Biochemist: A helix tryptophan stands out among the aromatic residues of this site on a peptidylprolyl isomerase from Dothideomycetes.

The target sequence is: MGVEKQTINPGNGADKPKKGDDVTMEYTGYLFDSSAKDNKGKKFDSSVGRADFITKIGLGRVIKGWDEGILGNASQEGMSLGEKATLTISSDYGYGSRGFPGHIPPNSSLVFDVELKAINGKTA

The starting antibody Fv is: VH: QVQLVQSGAEVKKPGASVKVSCKAFGYEFDFGLTHWVRQAPGQGLEWVGWIGPDEDVYNYAQKFQGRVTMTRDTSISTAYMELSRLRSDDTAVYYCARMGIMQPYFDIWGQGTMVTVSS VL: DIQMTQSPSSVSASVGDRVTIACRASESVDDRLNWYQQRPGKAPQLLIYADDQLASGVPSRFSGSGSGTDFTLTINSLQPEDFATYYCQQGDIIRWTFGGGTKLEIK

Folding the sequences together gives this model.
Amino acid sequence: MGVEKQTINPGNGADKPKKGDDVTMEYTGYLFDSSAKDNKGKKFDSSVGRADFITKIGLGRVIKGWDEGILGNASQEGMSLGEKATLTISSDYGYGSRGFPGHIPPNSSLVFDVELKAINGKTA
Amino acid sequence: QVQLVQSGAEVKKPGASVKVSCKAFGYEFDFGLTHWVRQAPGQGLEWVGWIGPDEDVYNYAQKFQGRVTMTRDTSISTAYMELSRLRSDDTAVYYCARMGIMQPYFDIWGQGTMVTVSS
Amino acid sequence: DIQMTQSPSSVSASVGDRVTIACRASESVDDRLNWYQQRPGKAPQLLIYADDQLASGVPSRFSGSGSGTDFTLTINSLQPEDFATYYCQQGDIIRWTFGGGTKLEIK
């Protein structure tokens, strides 16, 4: 239960976001589907082709799997500037039993491809 | 370039129906919600409703229940809003707008479709 | 439905002025308050989301503030292109409501 991060491309290793920082993210979100390639089921959202997503991190402004996946937790390191990763997120760290009507069924696990493109405006 | 392109202006008589289309370009149509918002001449914005990825997943403002139907055709990346039993006070510009799930705001708007209802 | 009340309904100002526009919700809408700009004859455009976050490409002279039920849009040093109508908006997944709008006119 929770979030599991698999690094696809390493970041710079030195610049890591802290609680309350503005992070600039590119992302694509999928429903978890163990029968699909890389567990990536139906795509439900993406920033690709649009402006990158900026949010304060660690403050519950995004799902818990994002807060803990990007900042890290006791079990794994957070992202560093320029890192690309896949976040696999259990439903209680996502949208829970409520889901999101029409896109995310109740109790859905999620897979996100993410890139940390900036921390407080600093780019890699 | 990401954009929403709507069908052209319509002139209708009271009692008729109108169907407005909204085609997405440069954007994956299958995710997020398509909202419809109208604006009567000289008035503010009024939310009409939204439709999700499936036609069974929608929500309409109470004012429009029973008169509005929102549909989509994913094969051509197009959403539709049909308003029936038109009245003169339905005269407005009708906008479509996109909303993502992680980004609950209307970040991409169509250009608007003027619907005029007159005798 | 959540009611959104904007004030003033209109304001006249000059280039270079500082203007504030208020939006009050009938119940708390923390993290869900957005602002849109609509120039005459154009579709609305996102200005601010999540109470205080500038949308991409929005000049720093715009700022959002507030929490709970009371929110403010501030425009510092007005420019000619800022004369438009401004709308606040709230929405959860199900319910979506715009404020009545504030028309900003050149003096």

Structural biologist: Every structure and binding effect here is computed, not measured. Numbering runs sequentially along each chain, without an antibody scheme. Binder residues carry VH or VL, and all others belong to the target. At the start, VH Met102 in CDR-H3 lies against that tryptophan, Trp66, along with Tyr27, Val62 and Phe112.

Biochemist: How does VL Q53I compare with the starting design?

Structural biologist: The CDR-L2 glutamine only grazes Asp22, Ile54, Lys56 and Arg61. The variant probably outperforms the start and becomes the running best. Isoleucine settles against Ile54, Thr55 and Lys56, suggesting that this strand suits a branched, nonpolar neighbor.

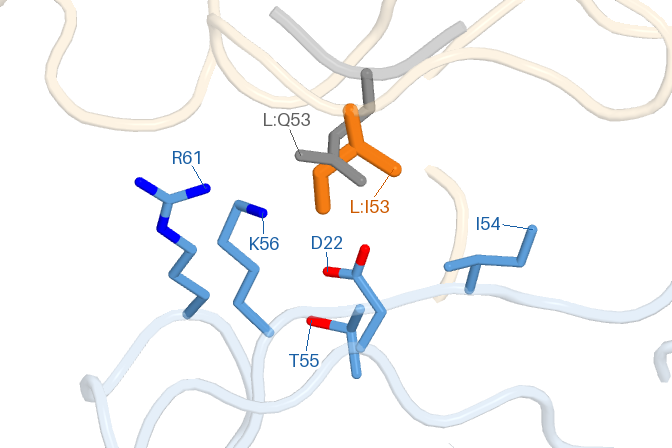
VL Q53I beside Asp22, Ile54, Thr55, Lys56 and Arg61, with the old side chain gray, the new one orange and target residues blue. Only one of the repeated predictions is pictured each time, with dashes for its possible hydrogen bonds; the text follows the consensus of the predictions, so the two can differ.

Biochemist: Is VH I101V bad news for binding?

Structural biologist: This CDR-H3 isoleucine touches Phe44, Asp45, Phe100 and His103, with a backbone hydrogen bond to Asp45. The news is good: predicted binding rises, and the mutation stays. Valine keeps those contacts and adds Tyr95, so being one carbon smaller may help it fit among the rings.

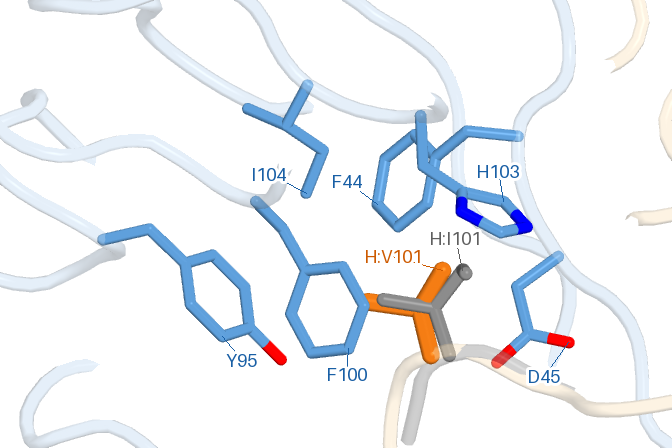
VH I101V among target Phe44, Asp45, Tyr95, Phe100, His103 and Ile104.

Biochemist: Does VH F31L/L33T/E55K/Q103E make the binder stick better?

Structural biologist: Beforehand, VH Phe31 rests on Lys43, Phe44 and Asp45, VH Leu33 on His103, and VH Gln103 on Phe53, while VH Glu55 has no steady partner. Modelled binding improves, and all four carry forward.

VH Leu31 adds Ser46, VH Thr33 hydrogen-bonds to His103, and VH Lys55 stays unengaged. VH Glu103 gains a hydrogen bond to Tyr27 and a salt bridge with Arg50. Those polar pairings plausibly help, but no mutation can be credited alone.

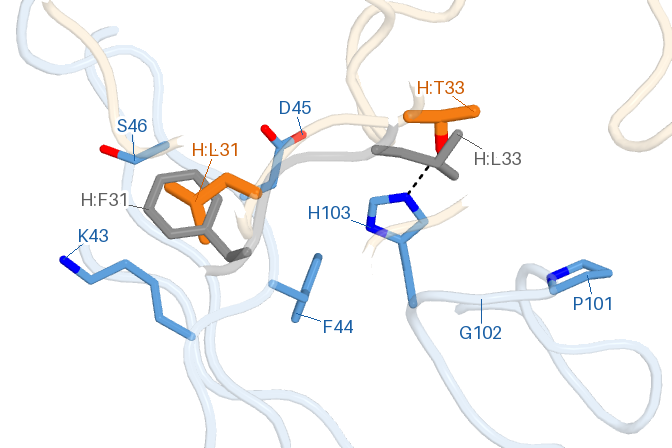
VH F31L/L33T with target Lys43 to Ser46 and Pro101 to His103.

Biochemist: Evaluate VH G100F against the running best.

Structural biologist: The glycine just brushes target Asp45 and Phe100. The variant probably does better and takes over. The new ring lies against Arg50, perhaps exploiting the attraction between aromatic faces and arginine, although VH Asp107 loses its salt bridge to that residue.

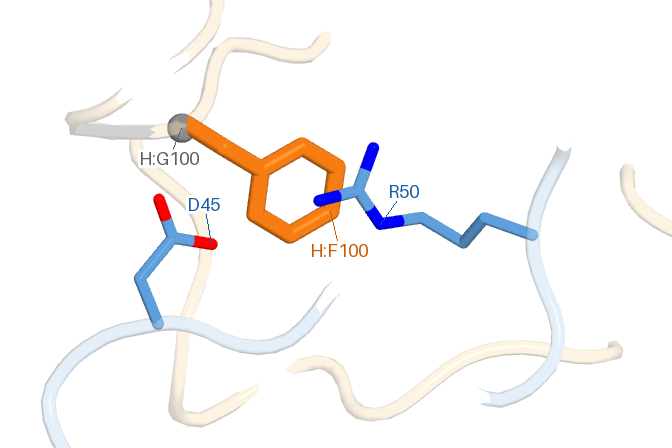
VH G100F near target Asp45 and Arg50.

Biochemist: Does binding suffer with VH V101M plus VL I93W?

Structural biologist: The valine sits among Phe44, Asp45, Tyr95, Phe100 and His103, and the isoleucine touches target Arg98 and Phe100. Predicted binding suffers, so neither is kept. Methionine trades its packing against Asp45 and Tyr95 for Ile104, and tryptophan loses Arg98. Either could be too bulky.

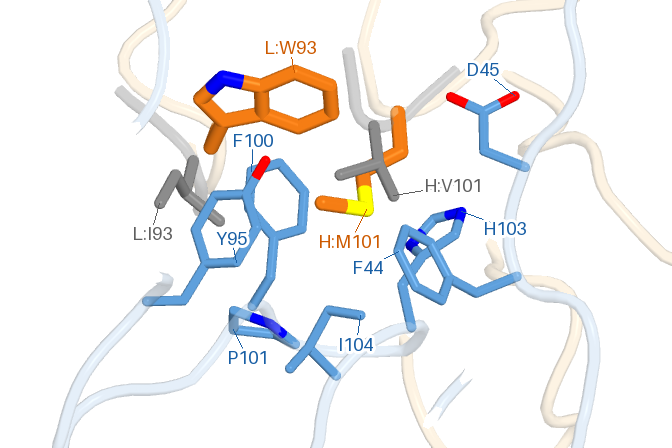
VH V101M and VL I93W around target Phe44, Tyr95, Phe100, His103 and Ile104.

Biochemist: Does VL D52Q tighten the grip?

Structural biologist: This CDR-L2 aspartate forms a salt bridge with Arg61. Computed binding gets far worse, so aspartate stays. Glutamine finds no lasting contact, which suggests that the negative charge matters here.

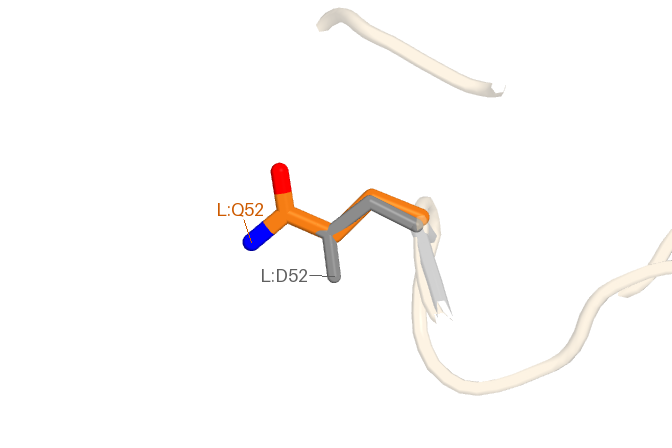
VL D52Q, with the old binder overlaid on the new pose and no target residue near enough to draw.

Biochemist: How does VL D52Q/I53Y compare with the running best?

Structural biologist: The aspartate pairs with Arg61, and the isoleucine touches Thr55. The variant probably underperforms by a wide margin and is dropped. Tyrosine lies along Ile54 to Lys56, hydrogen-bonding to Asp22 and the Lys56 backbone, but glutamine only skims Lys56 and Arg61. The added contacts apparently cannot replace the salt bridge.

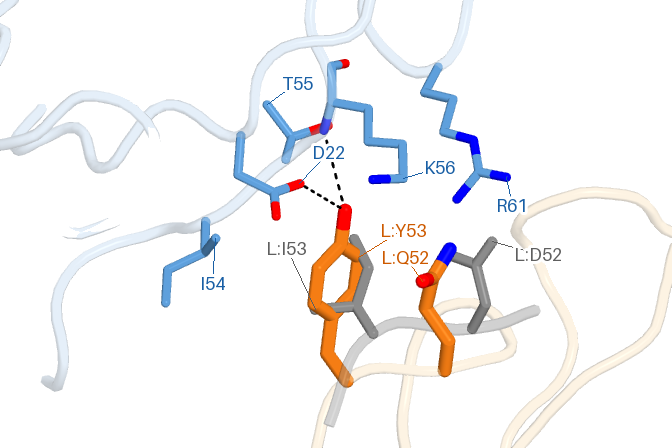
VL D52Q/I53Y beside target Asp22, Ile54, Thr55, Lys56 and Arg61.

Biochemist: Is VH T33A/V57L/V101I/E103L bad news?

Structural biologist: VH Thr33 bonds to His103, VH Val57 covers Pro101 and Gly102, VH Val101 occupies its aromatic cluster, and VH Glu103 engages Tyr27, Arg50 and Phe53. Yes, expected binding falls steeply, and the running best stands.

Alanine retains His103 through packing and a backbone hydrogen bond, but VH Leu57 loses Pro101 and VH Ile101 loses Tyr95. VH Leu103 keeps only Phe53. Losing the glutamate's polar bonds may be costly, though its share cannot be separated.

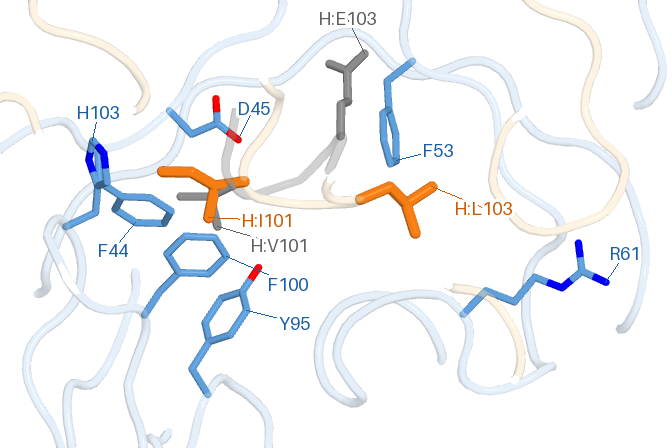
VH V101I/E103L with target Phe44, Asp45, Phe53, Tyr95, Phe100 and His103.

Biochemist: Does VH M99Y improve binding?

Structural biologist: The methionine leans on target Phe100. Predicted binding worsens, so methionine remains. Tyrosine touches the same ring, and the contacts leave the drop unexplained.

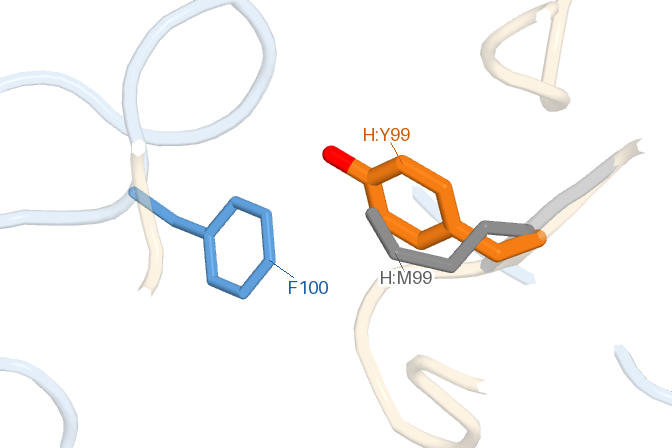
VH M99Y next to target Phe100.

Biochemist: Weigh VH G52S plus VL D31F against the running best.

Structural biologist: The CDR-H2 glycine has no stable contact, and the CDR-L1 aspartate lies against Arg61. The pair probably outperforms the running best and replaces it. Serine reaches Gly102, while phenylalanine covers Gly60 and Arg61. Glycines leave loop backbone accessible, so closer packing at either spot could be responsible.

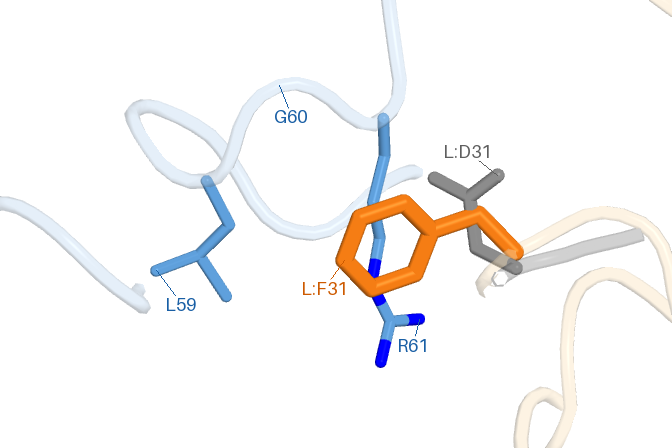
VL D31F beside target Leu59, Gly60 and Arg61.

Biochemist: Does VH E28L/F100K with VL F31D/D92N hurt?

Structural biologist: VH Glu28 and VL Asp92 form salt bridges with target Lys43 and Arg98, respectively. VH Phe100 rests on Arg50, and VL Phe31 on Gly60 and Arg61. Modelled binding suffers badly, and nothing carries forward.

The binder shifts its pose, and both mutated VL positions disengage. The leucine and lysine both touch Arg50, with the lysine also hydrogen-bonding to the Ala51 backbone. A positive charge beside arginine may be unfavorable, but the shift blurs individual causes.

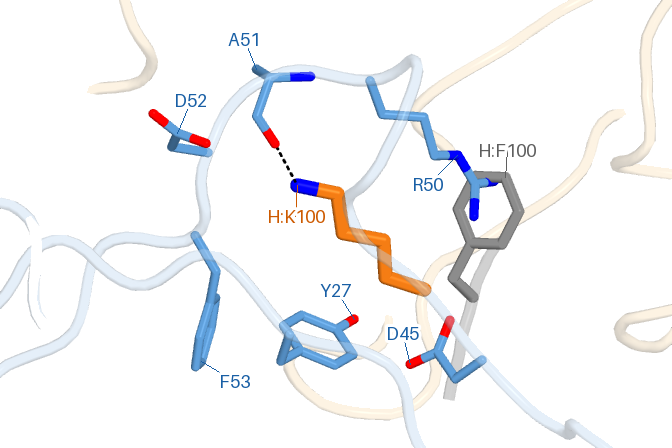
VH F100K among target Tyr27, Asp45, Arg50, Ala51, Asp52 and Phe53.

Biochemist: Does the binder hold on better with VH T33I/S52D and VL F31L/Y49H?

Structural biologist: VH Thr33 bonds to His103, VH Ser52 touches Gly102, VL Phe31 covers Gly60 and Arg61, and framework VL Tyr49 bonds to the Ile54 backbone. Predicted binding is weaker, so the set is discarded.

Isoleucine meets target Phe100 and His103, and aspartate takes over the hydrogen bond to His103. Leucine loses Gly60, and histidine scarcely reaches Phe53 and Ile54. The VL losses may outweigh the new VH contacts.

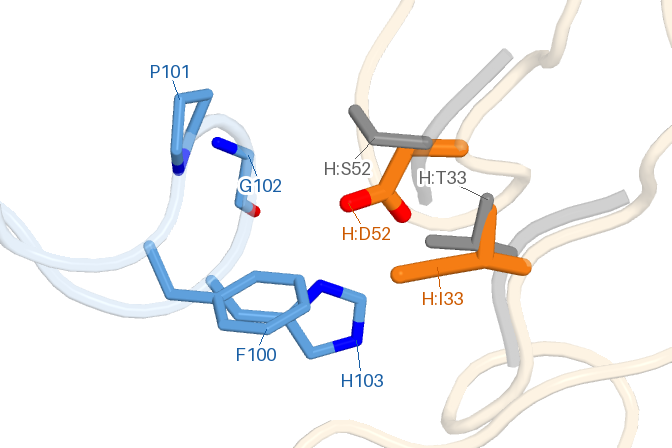
VH T33I/S52D along target Phe100, Pro101, Gly102 and His103.

Biochemist: How does VH V57A/F100Y/M102Y/E103R compare?

Structural biologist: VH Val57 touches Pro101 and Gly102, VH Phe100 meets Arg50, VH Met102 occupies the Trp66 pocket, and VH Glu103 bonds to Tyr27 and Arg50. The variant probably falls far below the running best, which stays.

Alanine nearly loses contact, while VH Tyr100 keeps Arg50. VH Tyr102 adds Phe53, Ile63 and Tyr95, but neighboring VH Val101 loses packing against Asp45 and Tyr95. VH Arg103 brings positive charge close to Arg50. Repulsion and crowding are both plausible causes.

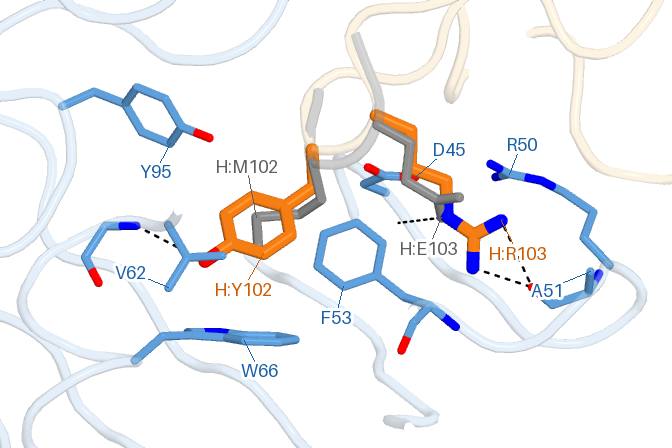
VH M102Y/E103R among target Asp45, Arg50, Phe53, Ile63, Trp66 and Tyr95.

Biochemist: Is VH V57H with VL F31E/D92E/I93M bad for binding?

Structural biologist: VH Val57 covers Pro101 and Gly102, and VL Phe31 covers Gly60 and Arg61. VL Asp92 pairs with target Arg98, and VL Ile93 touches target Phe100. Yes, computed binding declines, and the variant is set aside.

Methionine adds Pro101, but histidine loses it, VL Glu31 loses Gly60, and VL Glu92 only grazes Arg98. Thinner coverage of these loops may explain the decline.

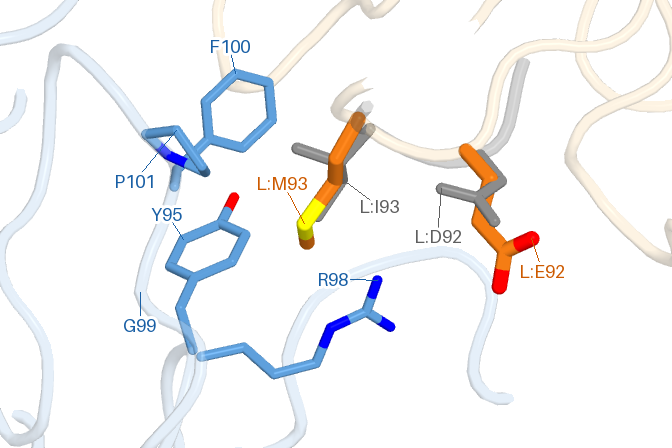
VL D92E/I93M near target Tyr95, Arg98, Gly99, Phe100 and Pro101.

Biochemist: Does VL D92F make it stick better?

Structural biologist: This CDR-L3 aspartate makes the salt bridge with target Arg98. Predicted binding stays roughly where it is, and the running best is unchanged. Phenylalanine gives up the bridge and merely brushes target Phe100, suggesting that this charge pair contributes little.

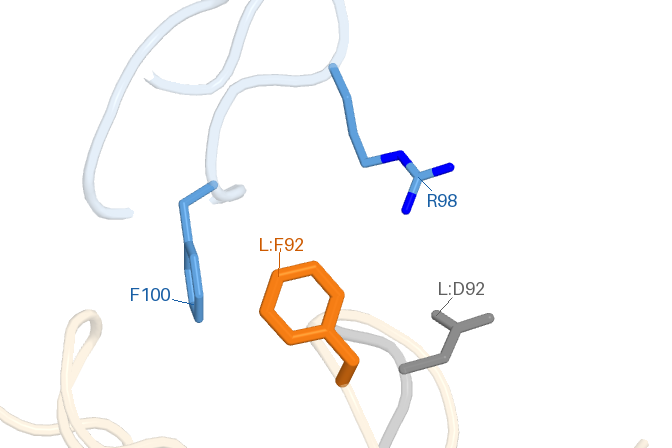
VL D92F beside target Arg98 and Phe100.

Biochemist: Which design is best overall?

Structural biologist: It combines VH F31L/L33T/G52S/E55K/G100F/I101V/Q103E with VL D31F/Q53I. It is predicted to bind far better than the start, with a confidently modelled interface.

Its sequence is: VH: QVQLVQSGAEVKKPGASVKVSCKAFGYEFDLGTTHWVRQAPGQGLEWVGWISPDKDVYNYAQKFQGRVTMTRDTSISTAYMELSRLRSDDTAVYYCARMFVMEPYFDIWGQGTMVTVSS VL: DIQMTQSPSSVSASVGDRVTIACRASESVDFRLNWYQQRPGKAPQLLIYADDILASGVPSRFSGSGSGTDFTLTINSLQPEDFATYYCQQGDIIRWTFGGGTKLEIK

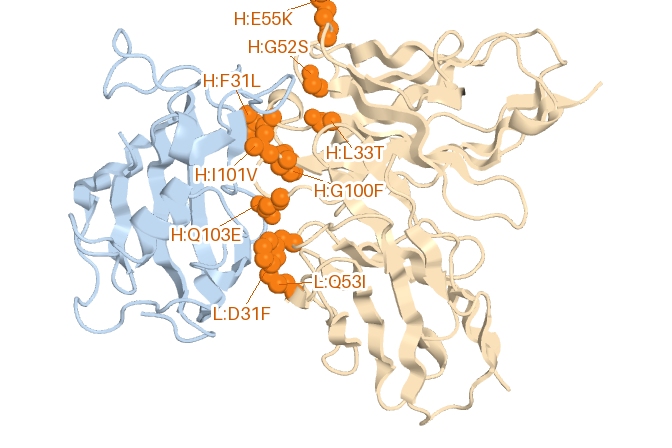
The whole final complex, with the target pale blue, the binder pale orange and side chains that differ from the start as orange spheres.

Biochemist: What does this target want from a binder?

Structural biologist: The predictions favor a CDR-H3 core with compact valine at VH 101 and flexible methionine at VH 102, both making backbone hydrogen bonds to Asp45. Around them, they favor methionine at VH 99, phenylalanine at VH 100 against Arg50, and glutamate at VH 103 facing Arg50 and Tyr27. On the light chain, they favor aspartate at VL 52 for Arg61 and isoleucine at VL 53 along the strand.

Leucine at VH 31, small hydroxyl residues at VH 33 and 52, and aromatics at VL 31 and 49 also fit, though their support, like that for VH 102 and 103, comes from combined mutations. The charge at VL 92 appears dispensable.

The predictions argue against neutralizing VL 52 or putting tyrosine at VH 99 and, less directly, against enlarging VH 101 or 102 or placing positive charge beside Arg50.